An aspartate stands out at the binding site of this target, a charged side chain on a strand among largely hydrophobic neighbours. The target is a Stegomyia protein containing a beta-barrel domain like that of the retrovirus-related Pol polyprotein from transposon TNT 1-94. All structures and binding effects described here were computed, not measured.

Target sequence: MVQHGRCNANEWIFDSGTSSHMCREKAILKEAKEVSDSVAVANSMETPVVAKGNVTIKVDVGGATEILDVSEVLCIPDLAMNLLSVHKICSRGHRVVFTNDVCKVIDRSGHVVAVGEQQGGLYRLRQSGRNVTCMTAPKEDIG

Starting binder, a 67-residue minibinder: SEERRARLRALLRRLYAVLREIFSAELEIRVRSGGSDPRSRRIIEELSKEKLQLLITIKKVYEELEQ

The two are predicted to dock like this:
């Protein structure tokens, strides 16, 4: 279901292709430091990085609300969705296990600390206290 | 418009395909152990740049639908 313009503003997608976590909005960063930097995108283009900081996300693990602390997050306002770097998660000693329906982030002690749900080909972080909207082909005519 | 919704669907399908290609390439590097596969790493870099560009383009299409 495509949400009008904002369906992925607070949504986090597990991403295996980058070494950095990325968010859309500076306002969610704690201890934000403004920066004037960029990251490369296709066709020799770049997109601005405007801040760096930490994010706290309320997540749902087995029906319980947990707190996920995500550090070293780059704010890139032009992105359509927030990205959790699988590479960064694994480099910190966690494991990420993918199945067809879900992925799970598992800490060094064997505890599941975050869950991603596969929907429309994307693994979306299961977050507490929000309506989940998929970034998939529209199911209804909105116009 | 339906044209913009169709474009959005196509962009999302491409995004999914790119993410799966990246995942498969990352898994292949890990399975090979010893880790140094410059061609696979270059492919992942190029796909990651395309992924970021897709996310930018998708945001622009969403903003056009709001108008």

The binder met the target with two helices. Helix 2 crossed the target's A40–A42 strand and P77–M81 loop, with binder K51 forming a salt bridge to that aspartate, D15. Helix 1 reached target S16, F98 and L122. Each step mutated the parent sequence, meaning the best binder so far.

## Step 1: L15W/F23W/L52F

In simulations of the complex, the L15W/F23W/L52F variant bound far less favorably than the parent sequence. Binder L15 had rested on target M81, F23 on F98, and L52 on M22, V41 and L79. No reliable pose emerged for the variant. Enlarging three packed side chains may have crowded the interface, and the mutations were dropped.

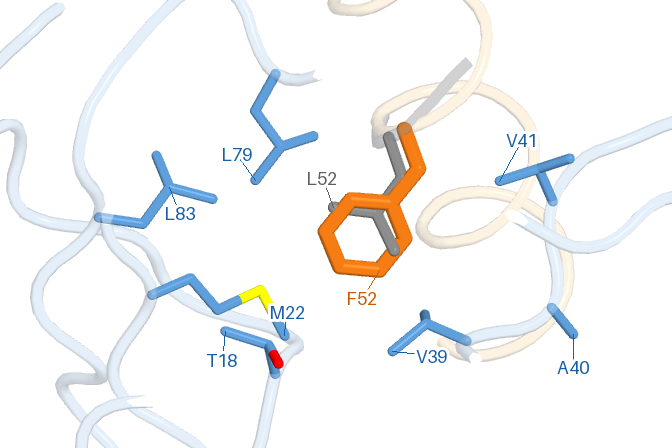
L52F near target M22, V41 and L79, with the old side chain gray, the new one orange and target residues blue. Throughout, dashed lines are the polar contacts of just the one model drawn; some don't hold up in repeat predictions, and the text doesn't count them.

## Step 2: R5S/L52M/K59Y

As far as predicted binding went, R5S/L52M/K59Y was severely detrimental. Binder R5 had only grazed target D141, whereas K59 had lain along target D78–A80 and hydrogen-bonded to the P77 backbone. The variant could not be placed with confidence. Replacing K59 or the branched L52 seemed likelier causes than losing R5, though none was tested alone.

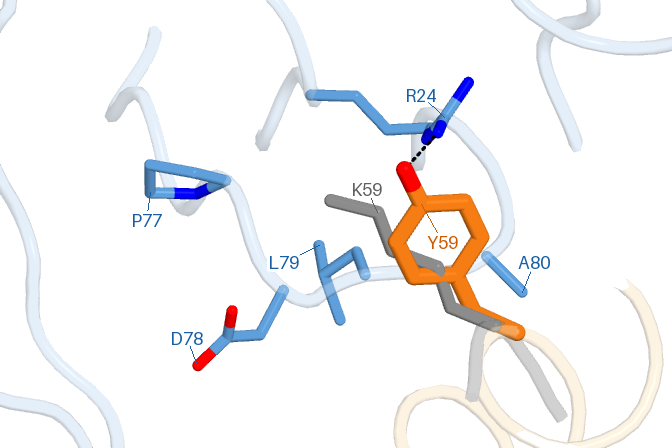
K59Y beside target R24 and P77–A80.

## Step 3: K51I/Q53L/L55Y

The short version for K51I/Q53L/L55Y: much worse predicted binding. Binder K51 had paired with target D15, Q53 had covered V41 and A42, and L55 had nestled against L79, M81 and L83. The variant's position was uncertain, but isoleucine cannot form a salt bridge, and tyrosine would bring bulk and a hydroxyl to a hydrophobic patch.

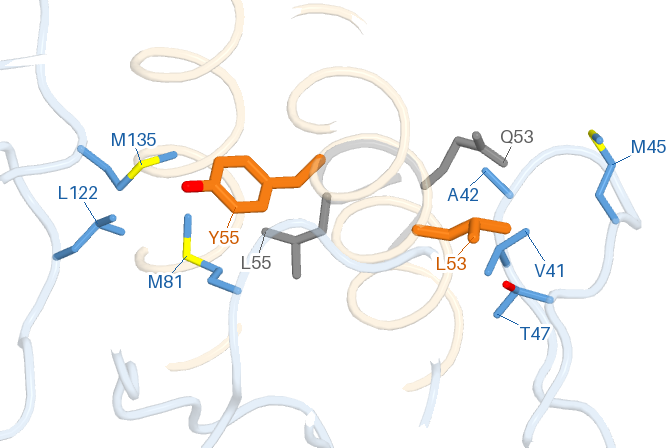
L55Y and Q53L, laid onto the earlier design's pose, near target V41, A42 and M81.

## Step 4: F23L/R30H/E66S

Under F23L/R30H/E66S, the modelled interaction with the target was essentially unaffected. Binder L23 kept phenylalanine's contact with target F98 and added Y123, suggesting that a smaller hydrophobic residue could serve here. R30 and E66 had merely brushed the target, and their replacements made no lasting contact. The parent sequence stayed.

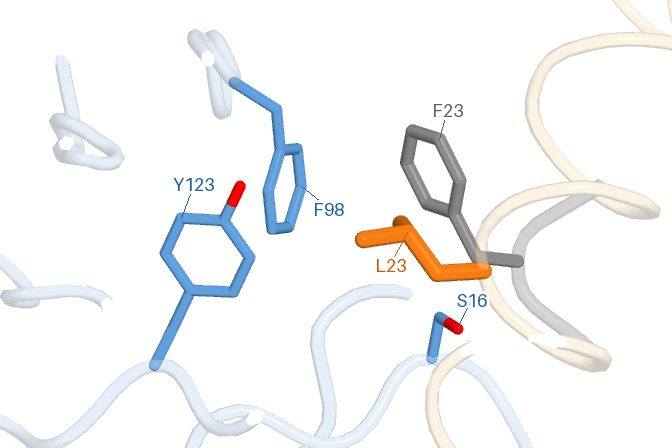
F23L with target S16, F98 and Y123.

## Step 5: L19V

Bearing L19V, the binder was predicted to bind more strongly. Valine leaned on target L122, as leucine had. Elsewhere, binder Y16 gained target G120, while binder L52 lost target L79. A shorter side chain may have let helix 1 settle better, but the contacts offered no clear explanation. This variant became the parent sequence.

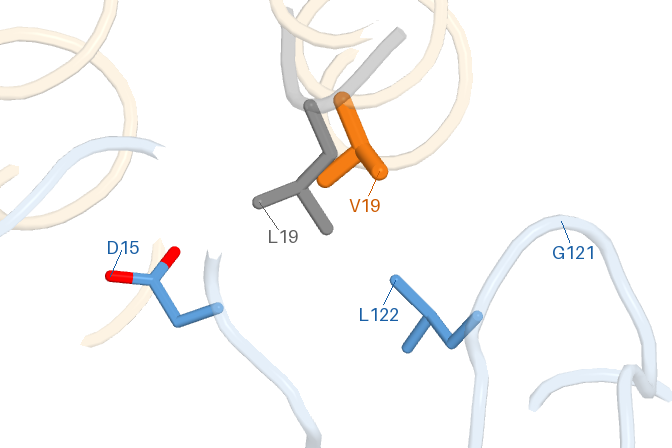
L19V near target D15, G121 and L122.

## Step 6: E66A

Computed binding after E66A was about the same. Neither glutamate nor alanine at binder position 66 touched the target consistently, so there was presumably little to lose in this pose. Binder Y62 picked up target G5 without evident benefit, and E66 was retained.

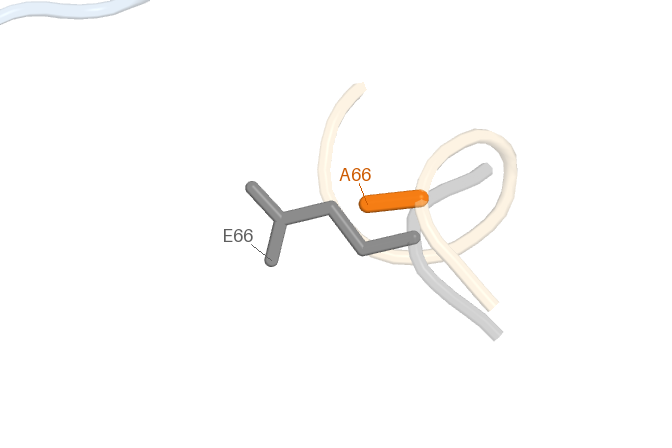
E66A, with no target residue close enough to be drawn.

## Step 7: F23R/L52V/L55I

In simulation, F23R/L52V/L55I bound far less favorably than the parent sequence. Binder F23 had contacted target F98, L52 had met M22 and V41, and L55 had spanned L79–M81 and L83. No dependable complex was obtained. Arginine would put a charge on a nonpolar surface, while valine and isoleucine branch close to the backbone and suit helices less well than leucine. Any of these could have contributed.

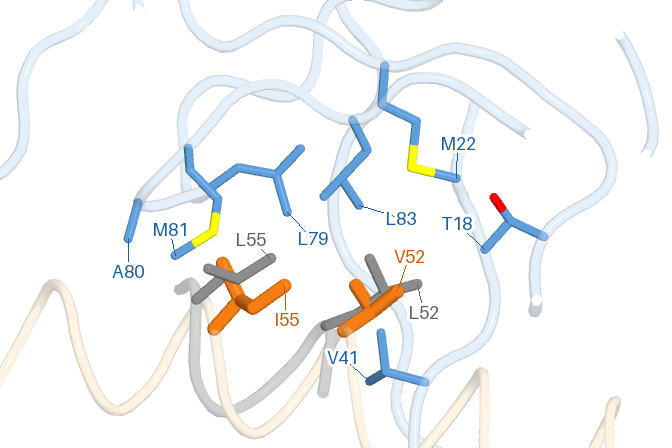
L55I and L52V among target M22, V41, L79, M81 and L83.

## Step 8: F23M/E50L/Y62E

For predicted binding, F23M/E50L/Y62E was beneficial. The pose shifted, and binder position 23 left target F98 for I13, D15 and L122. Binder E62 settled against target R6, which tyrosine had only skimmed, a plausible place for a negative charge. L50, like E50, hardly reached target A42.

Along helix 1, binder Y16 traded target G120 and L122 for M81, R20 took over the L122 contact from V19, and E26 came near the like-charged target D15. No single mutation could be credited, and all three entered the parent sequence.

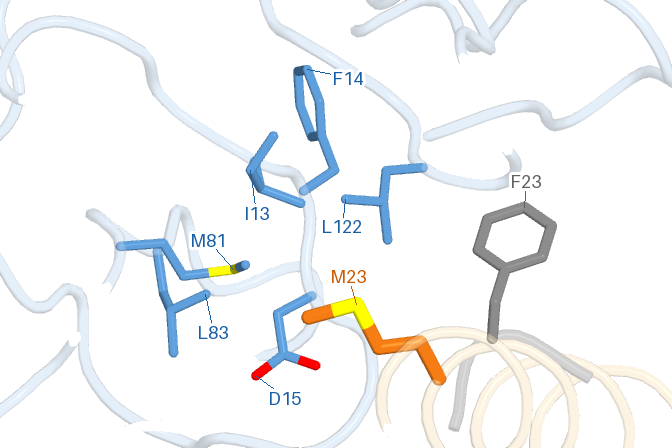
F23M near target I13, D15 and L122, with the old binder laid onto the new pose.

## Step 9: L55F

The prediction for L55F: likely worse binding. Phenylalanine preserved the backbone hydrogen bond to target A80 and the contact with M81, and added packing on A80 and L83. Touching more of the target did not help, perhaps because a rigid ring fitted this patch less comfortably than leucine. L55 stayed.

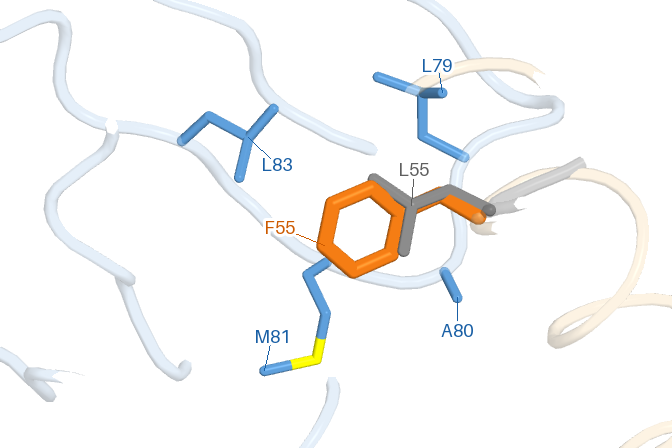
L55F against target L79, A80, M81 and L83.

## Step 10: R30F

With R30F, the predicted interaction was largely unaffected. Binder R30 had hydrogen-bonded to the backbone of target S16, whereas phenylalanine lay against S16 and V86. The new packing may simply have offset the lost bond, and the mutation was not kept.

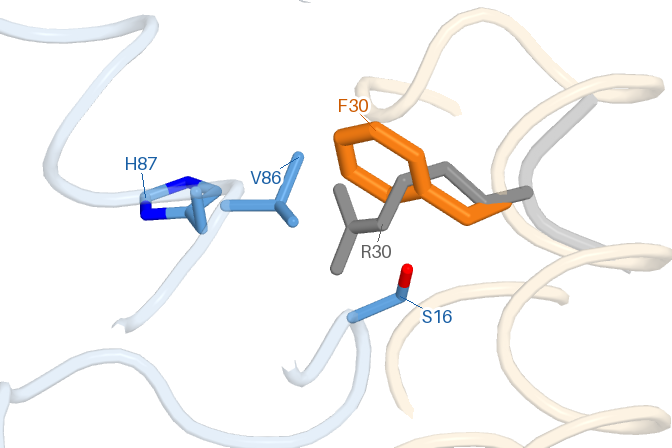
R30F beside target S16, V86 and H87.

## Step 11: R13L/L52I/E62D

Carrying R13L/L52I/E62D, the binder was expected to bind less strongly. Binder L13 kept arginine's contact with target H4, and D62 added a salt bridge to target R6. I52 retained target L79 but exchanged M22 for V41. That altered fit may have outweighed the new charge pair, although the mutations were not separated. The parent sequence stood.

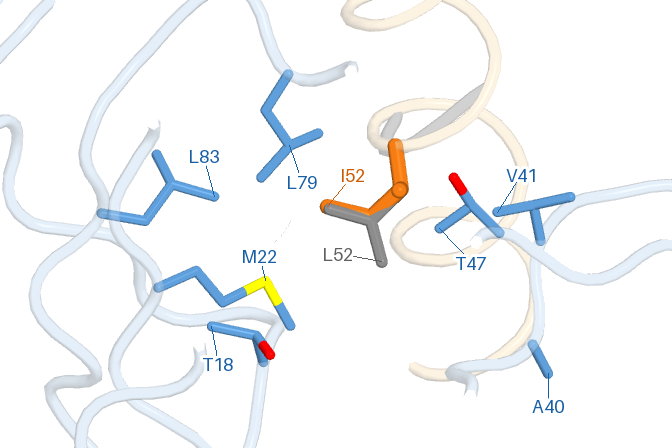
L52I among target M22, V41 and L79.

## Step 12: L27Y/L52Y/L55V

Predicted binding after L27Y/L52Y/L55V was far weaker. Binder L27 had rested on target S16 and F98, L52 on M22 and L79, and L55 on M81. The variant found no trustworthy pose. Tyrosine may have overfilled one site on helix 2 while valine underfilled the next, with L27Y a further unknown.

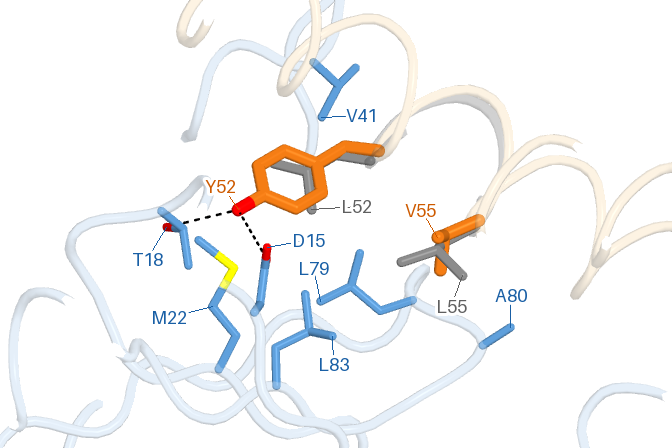
L52Y and L55V near target M22, V41, L79 and A80.

## Step 13: Y16M/L27N/I44L

In the modelled complex, Y16M/L27N/I44L bound about as favorably as the parent sequence. Binder M16 held target M81 but gave up G5 and R6. N27 replaced leucine's packing on target S16 and F98 with a hydrogen bond to S16, and L44 loosened the contact with target G17. These positions appeared tolerant, but the parent sequence was unchanged.

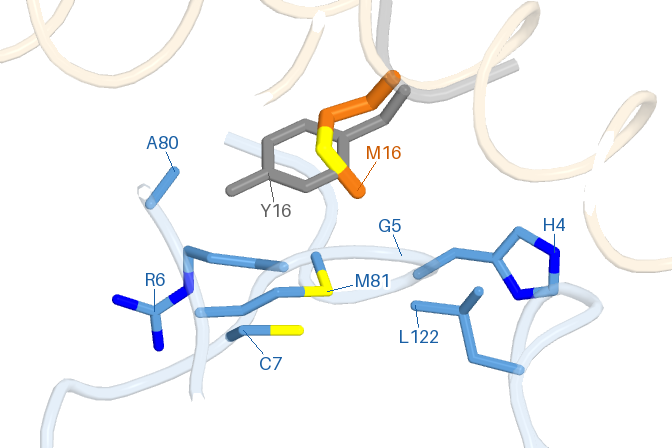
Y16M near target G5, R6 and M81.

## Step 14: E26R/Q53M/K59L

As for computed binding, E26R/Q53M/K59L was highly detrimental. Binder R26 turned a like-charge encounter with target D15 into a salt bridge, and M53 added target M45 to V41 and A42. L59 stayed on target D78–A80 and removed the repulsion with R24, but lost the hydrogen bond to the P77 backbone. That loss was a plausible, unisolated cause. Better-looking charge pairing did not rescue the variant, and it was discarded.

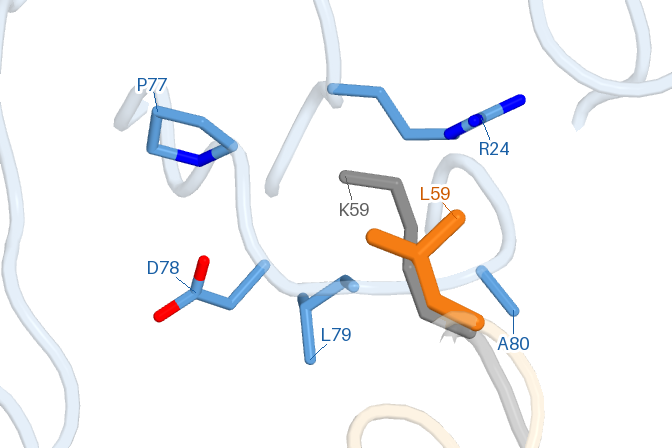
K59L beside target R24 and P77–A80.

## Step 15: R13A/M23F/L50E

In short, R13A/M23F/L50E meant better predicted binding. The restored binder F23 kept methionine's contacts with target I13, D15 and L122 and also reached M81 and L83, so the ring seemed to fill this hollow more completely. Binder A13 let go of target H4, and E50 remained marginal beside target A42. All three were carried forward, with their individual shares unresolved.

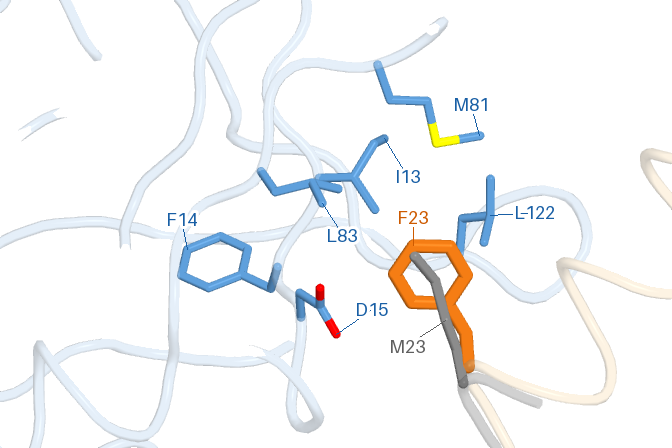
M23F among target I13, D15, M81, L83 and L122.

## Step 16: R20E/I22V/L27N

Under R20E/I22V/L27N, the computed interaction hardly changed. Binder E20 still lay on target G120 and L122 but lost the hydrogen bond to the G120 backbone. N27 kept target F98 and gained a hydrogen bond to S16, while position 22 stayed clear of the target. Binder E66 also lost a salt bridge to target R6. Gains and losses may have cancelled, and the parent sequence was retained.

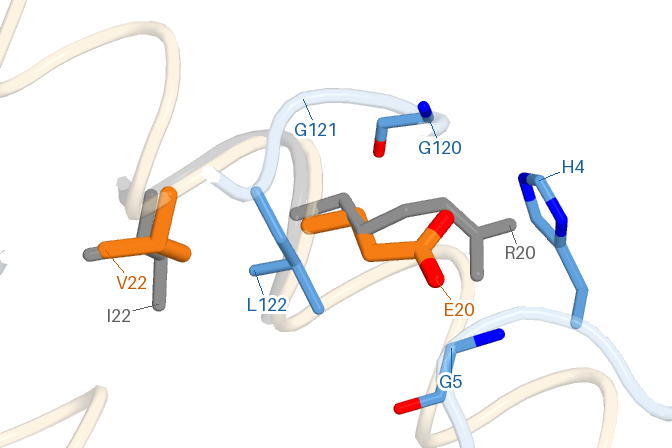
R20E and I22V near target G120, G121 and L122.

## The resulting binder

The best design came from step 15: SEERRARLRALLARLYAVVREIFSAELEIRVRSGGSDPRSRRIIEELSKEKLQLLITIKKVEEELEQ

It differed from the start by R13A, L19V and Y62E, since positions 23 and 50 had reverted. It was predicted to bind far better than the starting binder, with a confidently modelled interface.

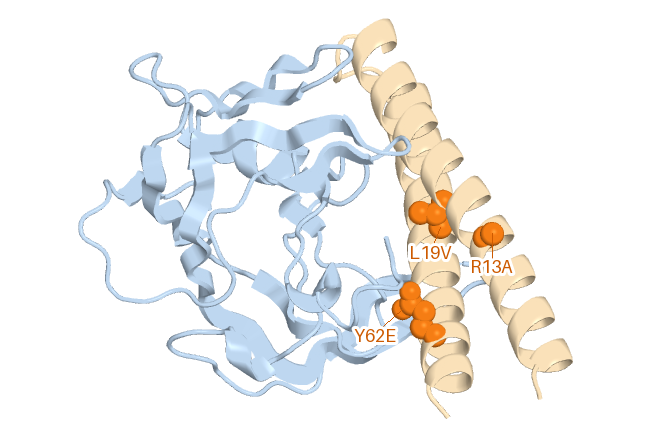
The final complex, with the target pale blue, the binder pale orange and side chains that differ from the start as orange spheres.

## What the target wanted

The predictions favored leucines at binder positions 52 and 55, the first against target M22, V41 and L79, the second against M81 and L83. Every variant replacing either fared worse, though only L55F was tested alone. They also favored keeping binder K51 paired with target D15 and K59 bonded to the target P77 backbone, on evidence from combined mutations. Binder S48 and K49 added hydrogen bonds to the backbone at target G17 and A42, but were never varied.

On helix 1, the predictions favored valine over leucine at position 19 and a hydrophobic residue at 23, where phenylalanine ultimately reached target I13, M81, L83 and L122. Glutamate at binder 62 and alanine at 13 came with predicted gains, but only alongside other mutations. Binder positions 16, 20, 27, 30 and 66 appeared more forgiving.

The computed results argued against aromatic or beta-branched replacements for the two central leucines and against nonpolar replacements for K51 and K59. An extra contact or salt bridge was no guarantee of stronger predicted binding.